# Minibinder mutations against Clostridium sigma-70 region 4

The starting design is a 66-residue minibinder that lays its second, third and fourth helices, with the loops between them, against a helical surface of region 4 of Clostridium sigma-70. All structures and outcomes here are computed: designs are judged by predicted interface scores, not by measured affinities.

Target sequence: MKGNNNYRIIESKLYNYKSTQALVENLDLKLAEMKYDINGAGAVSYEERTGKTNKFNSSVENEAIIREKKMFELTYEIMKIKNELAIIDNSIDSLLPREKQIIYERYFNKTSGRNIAAKLNLTEVHVCRLKKDIINKLIPMILN

Starting design: DEEDEDIDLEELSEEELEEYLRRAMARYFEQQGLFFSDGQFEIALELFPEREERISFFRILRQQLQ

Computed backbone of the complex, before any changes:
Amino acid sequence: MKGNNNYRIIESKLYNYKSTQALVENLDLKLAEMKYDINGAGAVSYEERTGKTNKFNSSVENEAIIREKKMFELTYEIMKIKNELAIIDNSIDSLLPREKQIIYERYFNKTSGRNIAAKLNLTEVHVCRLKKDIINKLIPMILN
Amino acid sequence: DEEDEDIDLEELSEEELEEYLRRAMARYFEQQGLFFSDGQFEIALELFPEREERISFFRILRQQLQ
Repeated sequence: MKGNNNYRIIESKLYNYKSTQALVENLDLKLAEMKYDINGAGAVSYEERTGKTNKFNSSVENEAIIREKKMFELTYEIMKIKNELAIIDNSIDSLLPREKQIIYERYFNKTSGRNIAAKLNLTEVHVCRLKKDIINKLIPMILN
Repeated sequence: DEEDEDIDLEELSEEELEEYLRRAMARYFEQQGLFFSDGQFEIALELFPEREERISFFRILRQQLQ
């Protein structure tokens, strides 16, 4: 049924959380690099050049426009990914402490259910049932 | 809107600069057909944490909107 598909979507988002976090950190570094290029020495000289000729001004303006559009595209991509991660964070933060621990261990640390059960002094069946209940709680919080 | 071009951005309060930036970003991303929310604006502020960065970003946005 539809719940099964949404269940797997949530598992994928949780399982890939660390990779997505690393990706956005790399995008942050790229944005910082672009900020330096635009606001640094290269970007500062644009006023000195704009008074030269119409043809040169058009070419320089087109290059600056392209760079600025690329920066906004990167900014928007980062905003989108960080917003998704924040929704996941907020949803997990609403869980009970043991529920959080199960999610962190299973999906972030990739610990087996057997080892989680041993660590929490619970049965494997109980951990599996709790995990299922937790994911079902997260579905409406993360997907809408 | 015409006031945005005459305003000395460096004299604005933090709250005023944020409001000007919010309006400019909303217009820009709406022109691109992109969804833009309050949550996304808060993230944008984190991406440009220094006042100088926000002023530079606003100036560039304003040029793009012209």

Binder Met25, Phe36, Gln40, Ile43 and Ala44 gather around target Met79, while binder Tyr28, Phe57, Ile60, Leu61 and Gln64 surround target Phe72. Target Tyr76 meets binder Phe29, Leu34 and the backbone of Phe35. Binder Leu47 and Phe48 cover target Leu31, and binder Glu53 forms a salt bridge with target Lys35. Each design below mutates the current lead, initially this starting binder.

1. Gly39 to Gln changes a helix 3 residue with no steady target contact. The design is far superior by the score and becomes the current lead. Gln39 only grazes target Asn83, but binder Phe29 gains contacts with target Phe72 and Met79. Replacing flexible glycine probably steadies the helix, which may matter more than the light new contact.

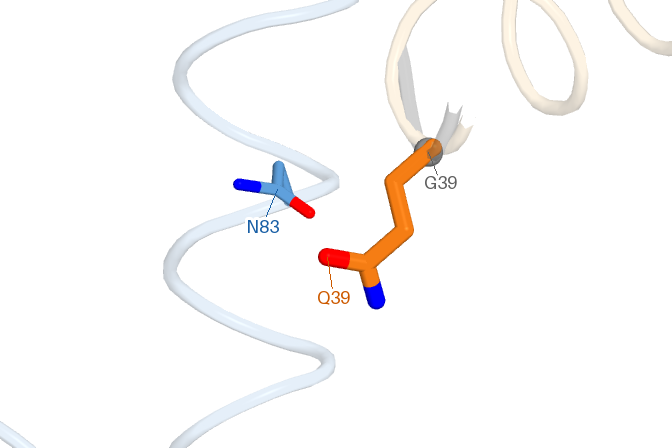
Gly39 to Gln beside target Asn83, with the old residue gray, the new side chain orange and the target residue blue. Dashes in these pictures mark polar contacts in a single prediction; some don't hold up in repeat predictions, and the text doesn't count them.

2. Ala24 to Leu enlarges a helix 2 residue that makes no lasting contact with the target. By the score, the result is inferior. Leucine finds no partner either, and binder Phe29 loses target Met79, so the added bulk may shift neighbouring side chains.

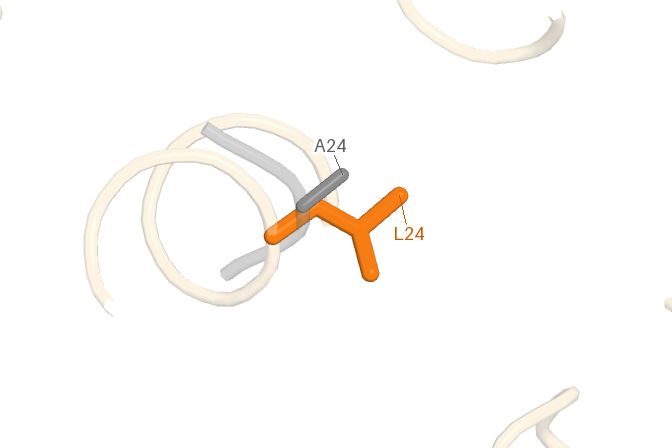
Ala24 to Leu, with no target residue near enough to draw.

3. Gln40 to Glu puts a charge in helix 3, where glutamine lightly brushes target Tyr76, Met79 and Lys80. This design is far inferior by the score. Glu40 rests against target Met79 and hydrogen bonds to Asn83, but the cost of stripping water from a carboxylate beside a nonpolar patch probably outweighs that bond.

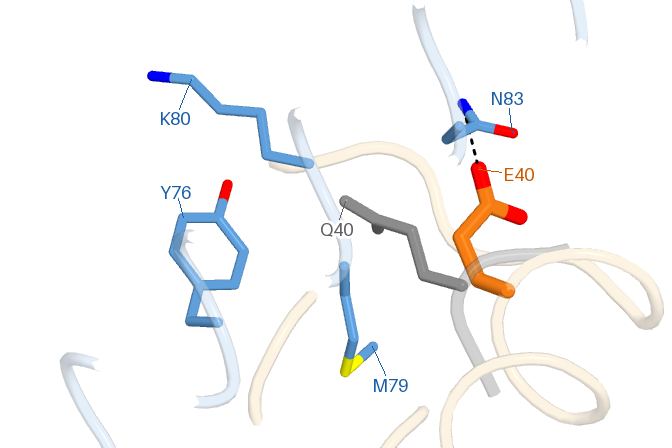
Gln40 to Glu, with target Tyr76, Met79, Lys80 and Asn83.

4. Leu61 to Phe alters a helix 4 residue lying against target Phe72. The score places it far below the current lead. The ring still meets Phe72, but target Met71 trades binder Phe57 for Phe48, and binder Glu53 settles against target Lys35. An aromatic side chain may crowd the cluster around Phe72.

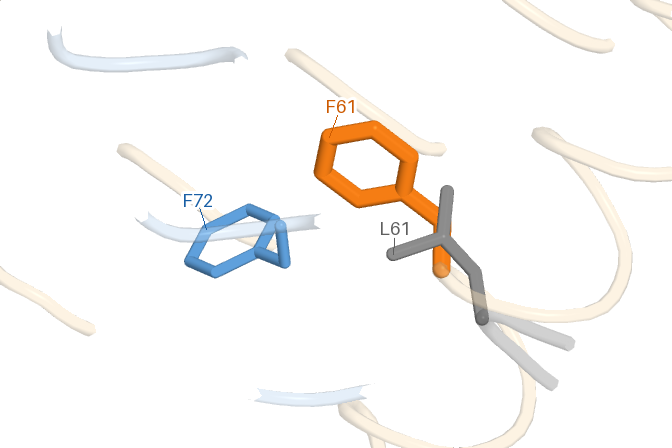
Leu61 to Phe, next to target Phe72.

5. Tyr28 to Leu removes a helix 2 ring that touches target Phe72. The design proves inferior by the score. Leucine keeps that contact, but binder Phe29 loses target Phe72, binder Phe36 loses target Met79, and the backbone hydrogen bond to target Tyr76 disappears. Gains at binder Phe48 and Glu53 apparently do not compensate. Tyrosine may help position this helix and the following loop.

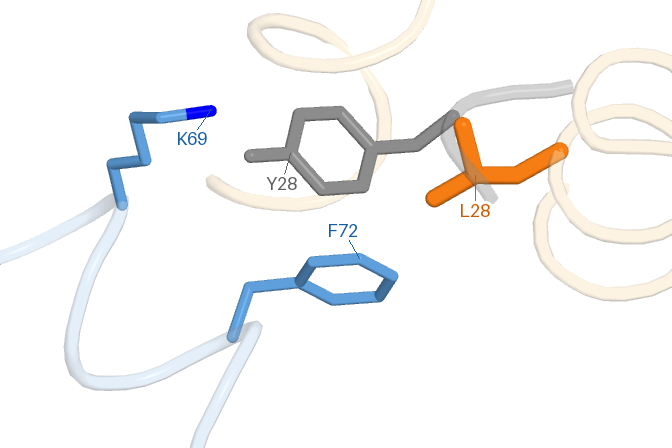
Tyr28 to Leu, with target Lys69 and Phe72.

6. Tyr28 to Phe takes only the hydroxyl from the same neighbour of target Phe72. It comes out far inferior by the score. Phe28 has no steady target contact, and binder Phe29 also parts from Phe72. The hydroxyl may help seat the ring, although no hydrogen bond from it to the target is seen.

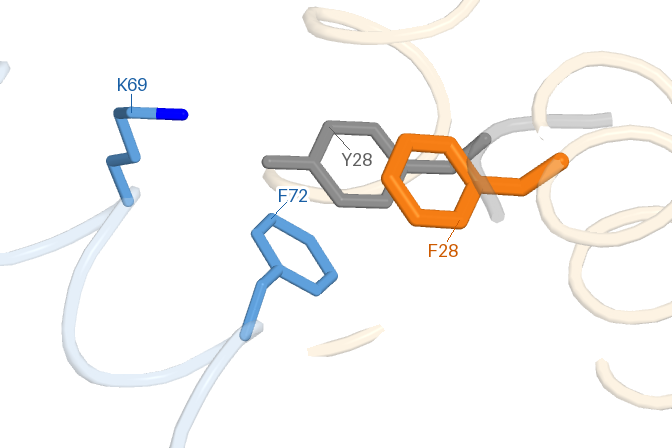
Tyr28 to Phe, with target Lys69 and Phe72.

7. Phe48 to Gln makes a loop residue polar where it lies against target Leu31 and Lys35. By the score this is far inferior, and the binder can no longer be placed reliably on the target. The ring likely supplies nonpolar cover for the leucine and the lysine's carbon chain that an amide cannot match.

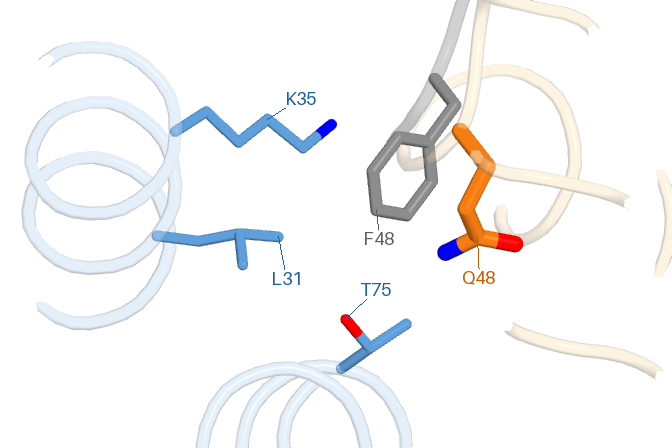
Phe48 to Gln, with target Leu31, Lys35 and Thr75.

8. Ser56 to Phe replaces a helix 4 residue that hydrogen bonds to target Asn39 in the current lead. The score is about level, and the mutation is not kept. Phe56 leans on target Ile38 and Asn39, apparently exchanging a polar bond for packing of similar worth.

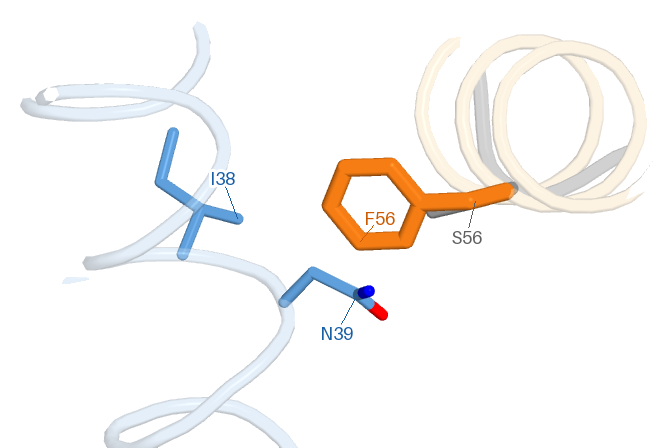
Ser56 to Phe, beside target Ile38 and Asn39.

9. Ile43 to Lys changes a helix 3 residue nestled among target Met79, Lys82 and Asn83. The design is far inferior by the score, and its placement on the target is uncertain. Lysine probably sacrifices compact hydrophobic packing while bringing a like charge near target Lys82.

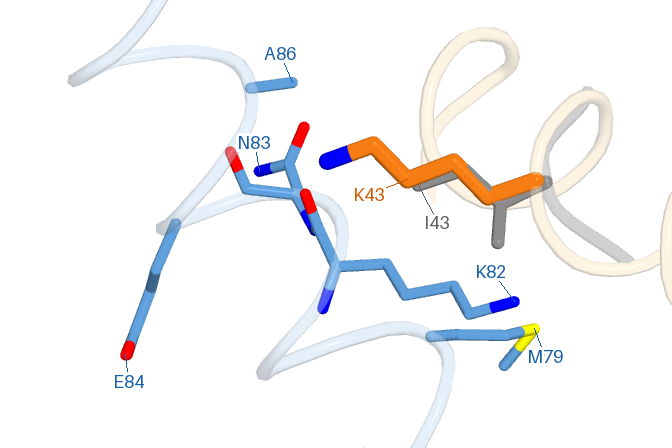
Ile43 to Lys, overlaid on the earlier design's pose, with target Met79, Lys82, Asn83, Glu84 and Ala86.

10. Ala44 to Asp introduces an acid where a helix 3 methyl group touches target Met79. The outcome is far inferior by the score, with no dependable model of the complex. Burying a charge against methionine is a likely cause, and aspartate also tends to destabilize helices.

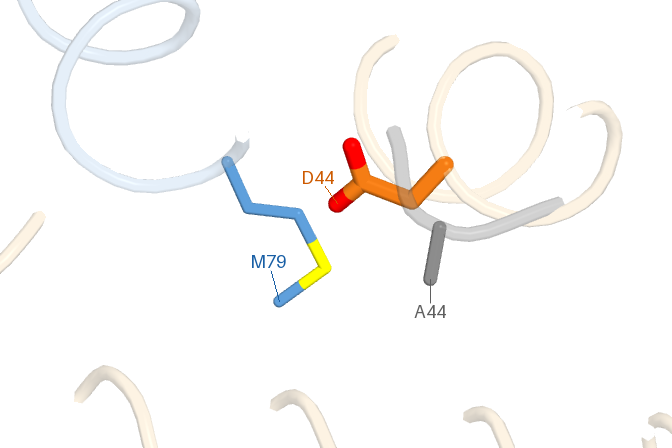
Ala44 to Asp, next to target Met79.

11. Gln40 to Met swaps out the amide that skims target Tyr76, Met79 and Lys80. This design is superior by the score and becomes the current lead, retaining Gln39. Met40 fits against all of those residues and target Asn83. Binder Phe48 also gains target Thr75, while binder Phe29 loses target Phe72. A flexible, uncharged side chain seems to suit this partly nonpolar surface, filling space without a large cost in lost hydration.

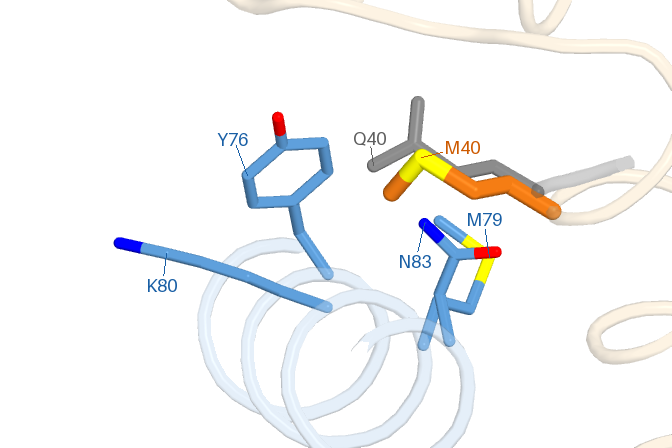
Gln40 to Met, with target Tyr76, Met79, Lys80 and Asn83.

12. Ala44 to Leu enlarges the small residue facing target Met79. The score is essentially unchanged, so alanine stays. Leucine keeps the Met79 contact. Binder Met25, Tyr28 and Glu53 gain contacts, but binder Leu34, Phe35 and Met40 lose theirs with target Tyr76. Nonpolar bulk appears to be accommodated through shifts that roughly cancel.

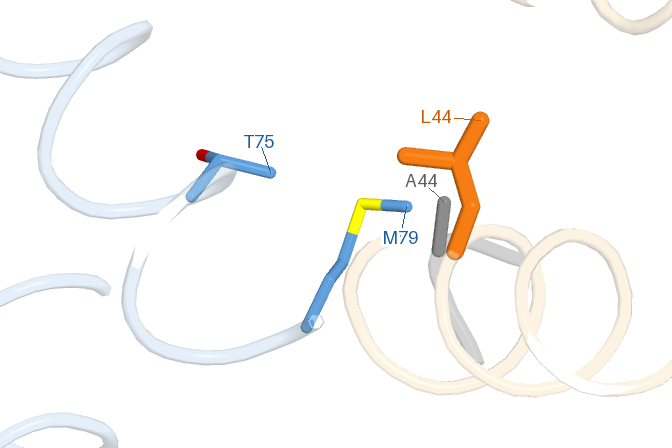
Ala44 to Leu, with target Thr75 and Met79.

13. Phe29 to Met replaces a helix 2 ring in contact with target Tyr76 and Met79. The design is comparable by the score and is not carried forward. Met29 touches only Tyr76, and binder Gln64 loses its hydrogen bond to target Glu68. Nonpolar contact with Tyr76 may be enough here, with or without a ring.

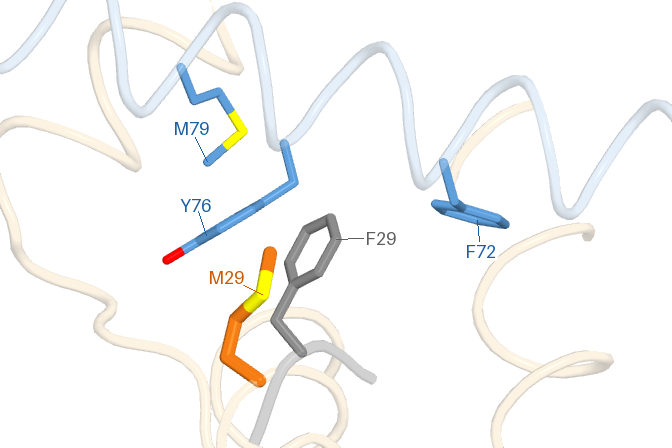
Phe29 to Met, with target Phe72, Tyr76 and Met79.

14. Leu34 to Ala shortens a loop residue resting on target Tyr76. By the score, it is inferior to the current lead. Alanine still reaches Tyr76, and binder Ile60 picks up target Ile38, but a methyl group presumably covers less of the tyrosine ring.

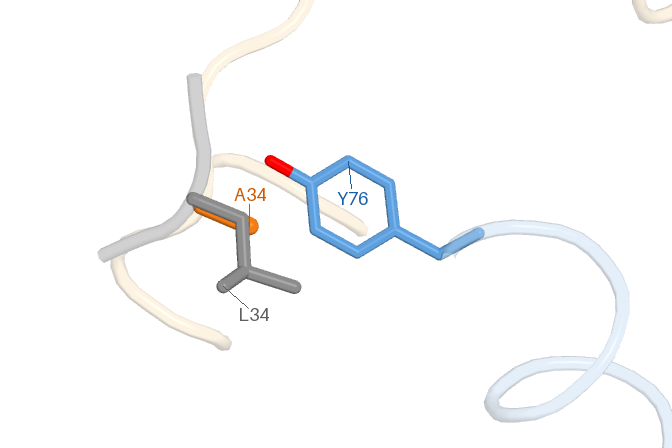
Leu34 to Ala, beside target Tyr76.

15. Leu61 to Tyr places a phenol where leucine meets target Phe72. The result is far inferior by the score. Tyr61 still touches Phe72, so the contacts alone do not explain the drop. Together with design 4, it suggests that a large, flat ring fits this space poorly.

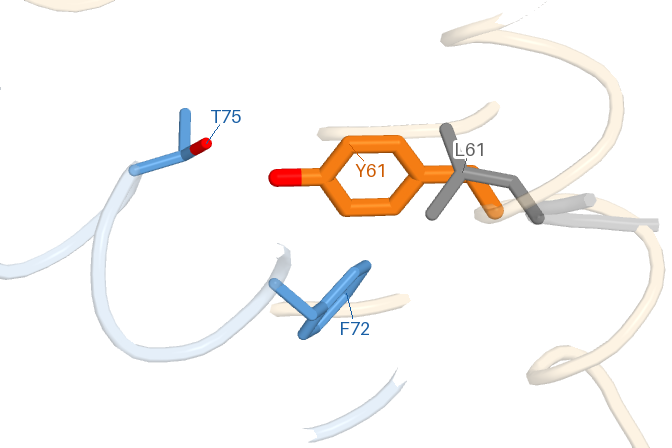
Leu61 to Tyr, with target Phe72 and Thr75.

16. Phe48 to Tyr adds a hydroxyl to the loop ring, which now contacts target Leu31, Lys35 and Thr75. The design roughly ties by the score, and the current lead stands. Tyr48 stays against Lys35 and Thr75 and hydrogen bonds to the latter, but leaves Leu31, while binder Phe29 loses target Met79. The new bond plausibly just offsets the lost packing.

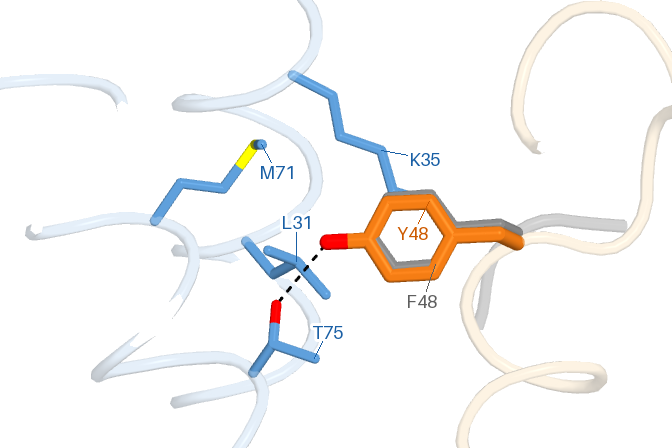
Phe48 to Tyr, with target Leu31, Lys35, Met71 and Thr75.

The best design overall is design 11, which carries Gly39 to Gln and Gln40 to Met. It is far superior to the starting design by the score, and its interface is predicted with confidence. In this model, binder Gln39 hydrogen bonds to target Asn83.

Final design: DEEDEDIDLEELSEEELEEYLRRAMARYFEQQGLFFSDQMFEIALELFPEREERISFFRILRQQLQ

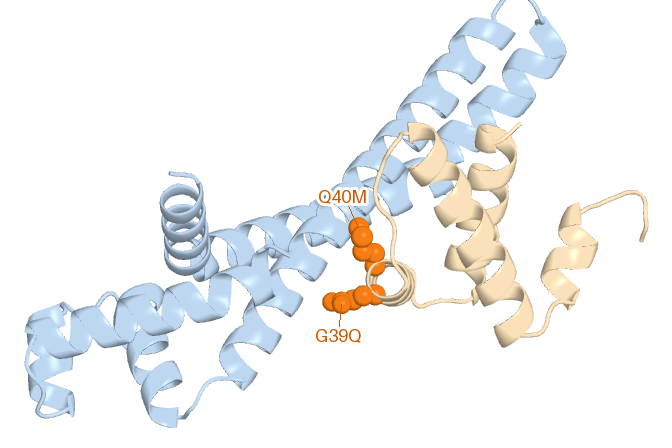
The whole final complex, with the target pale blue, the binder pale orange and the side chains from Gly39 to Gln and Gln40 to Met as orange spheres.

The predictions favor a binder that encloses target Phe72, Tyr76 and Met79 in well-fitted, mostly nonpolar side chains. Around Met79, they favor methionine at binder position 40, isoleucine at 43 and alanine or leucine at 44, with glutamine rather than glycine at 39. Against Tyr76, leucine is preferred to alanine at binder position 34, while phenylalanine and methionine serve about equally at 29. The Phe72 site is more selective, preferring binder Tyr28 and Leu61 to every replacement tried. Near target Leu31 and Lys35, an aromatic ring is favored at binder position 48.

The predictions disfavor acids at binder positions 40 and 44, lysine at 43, glutamine at 48, aromatic rings at 61 and leucine at 24. An added hydrogen bond or contact is not in itself expected to strengthen binding, particularly when it buries a charge or displaces existing packing.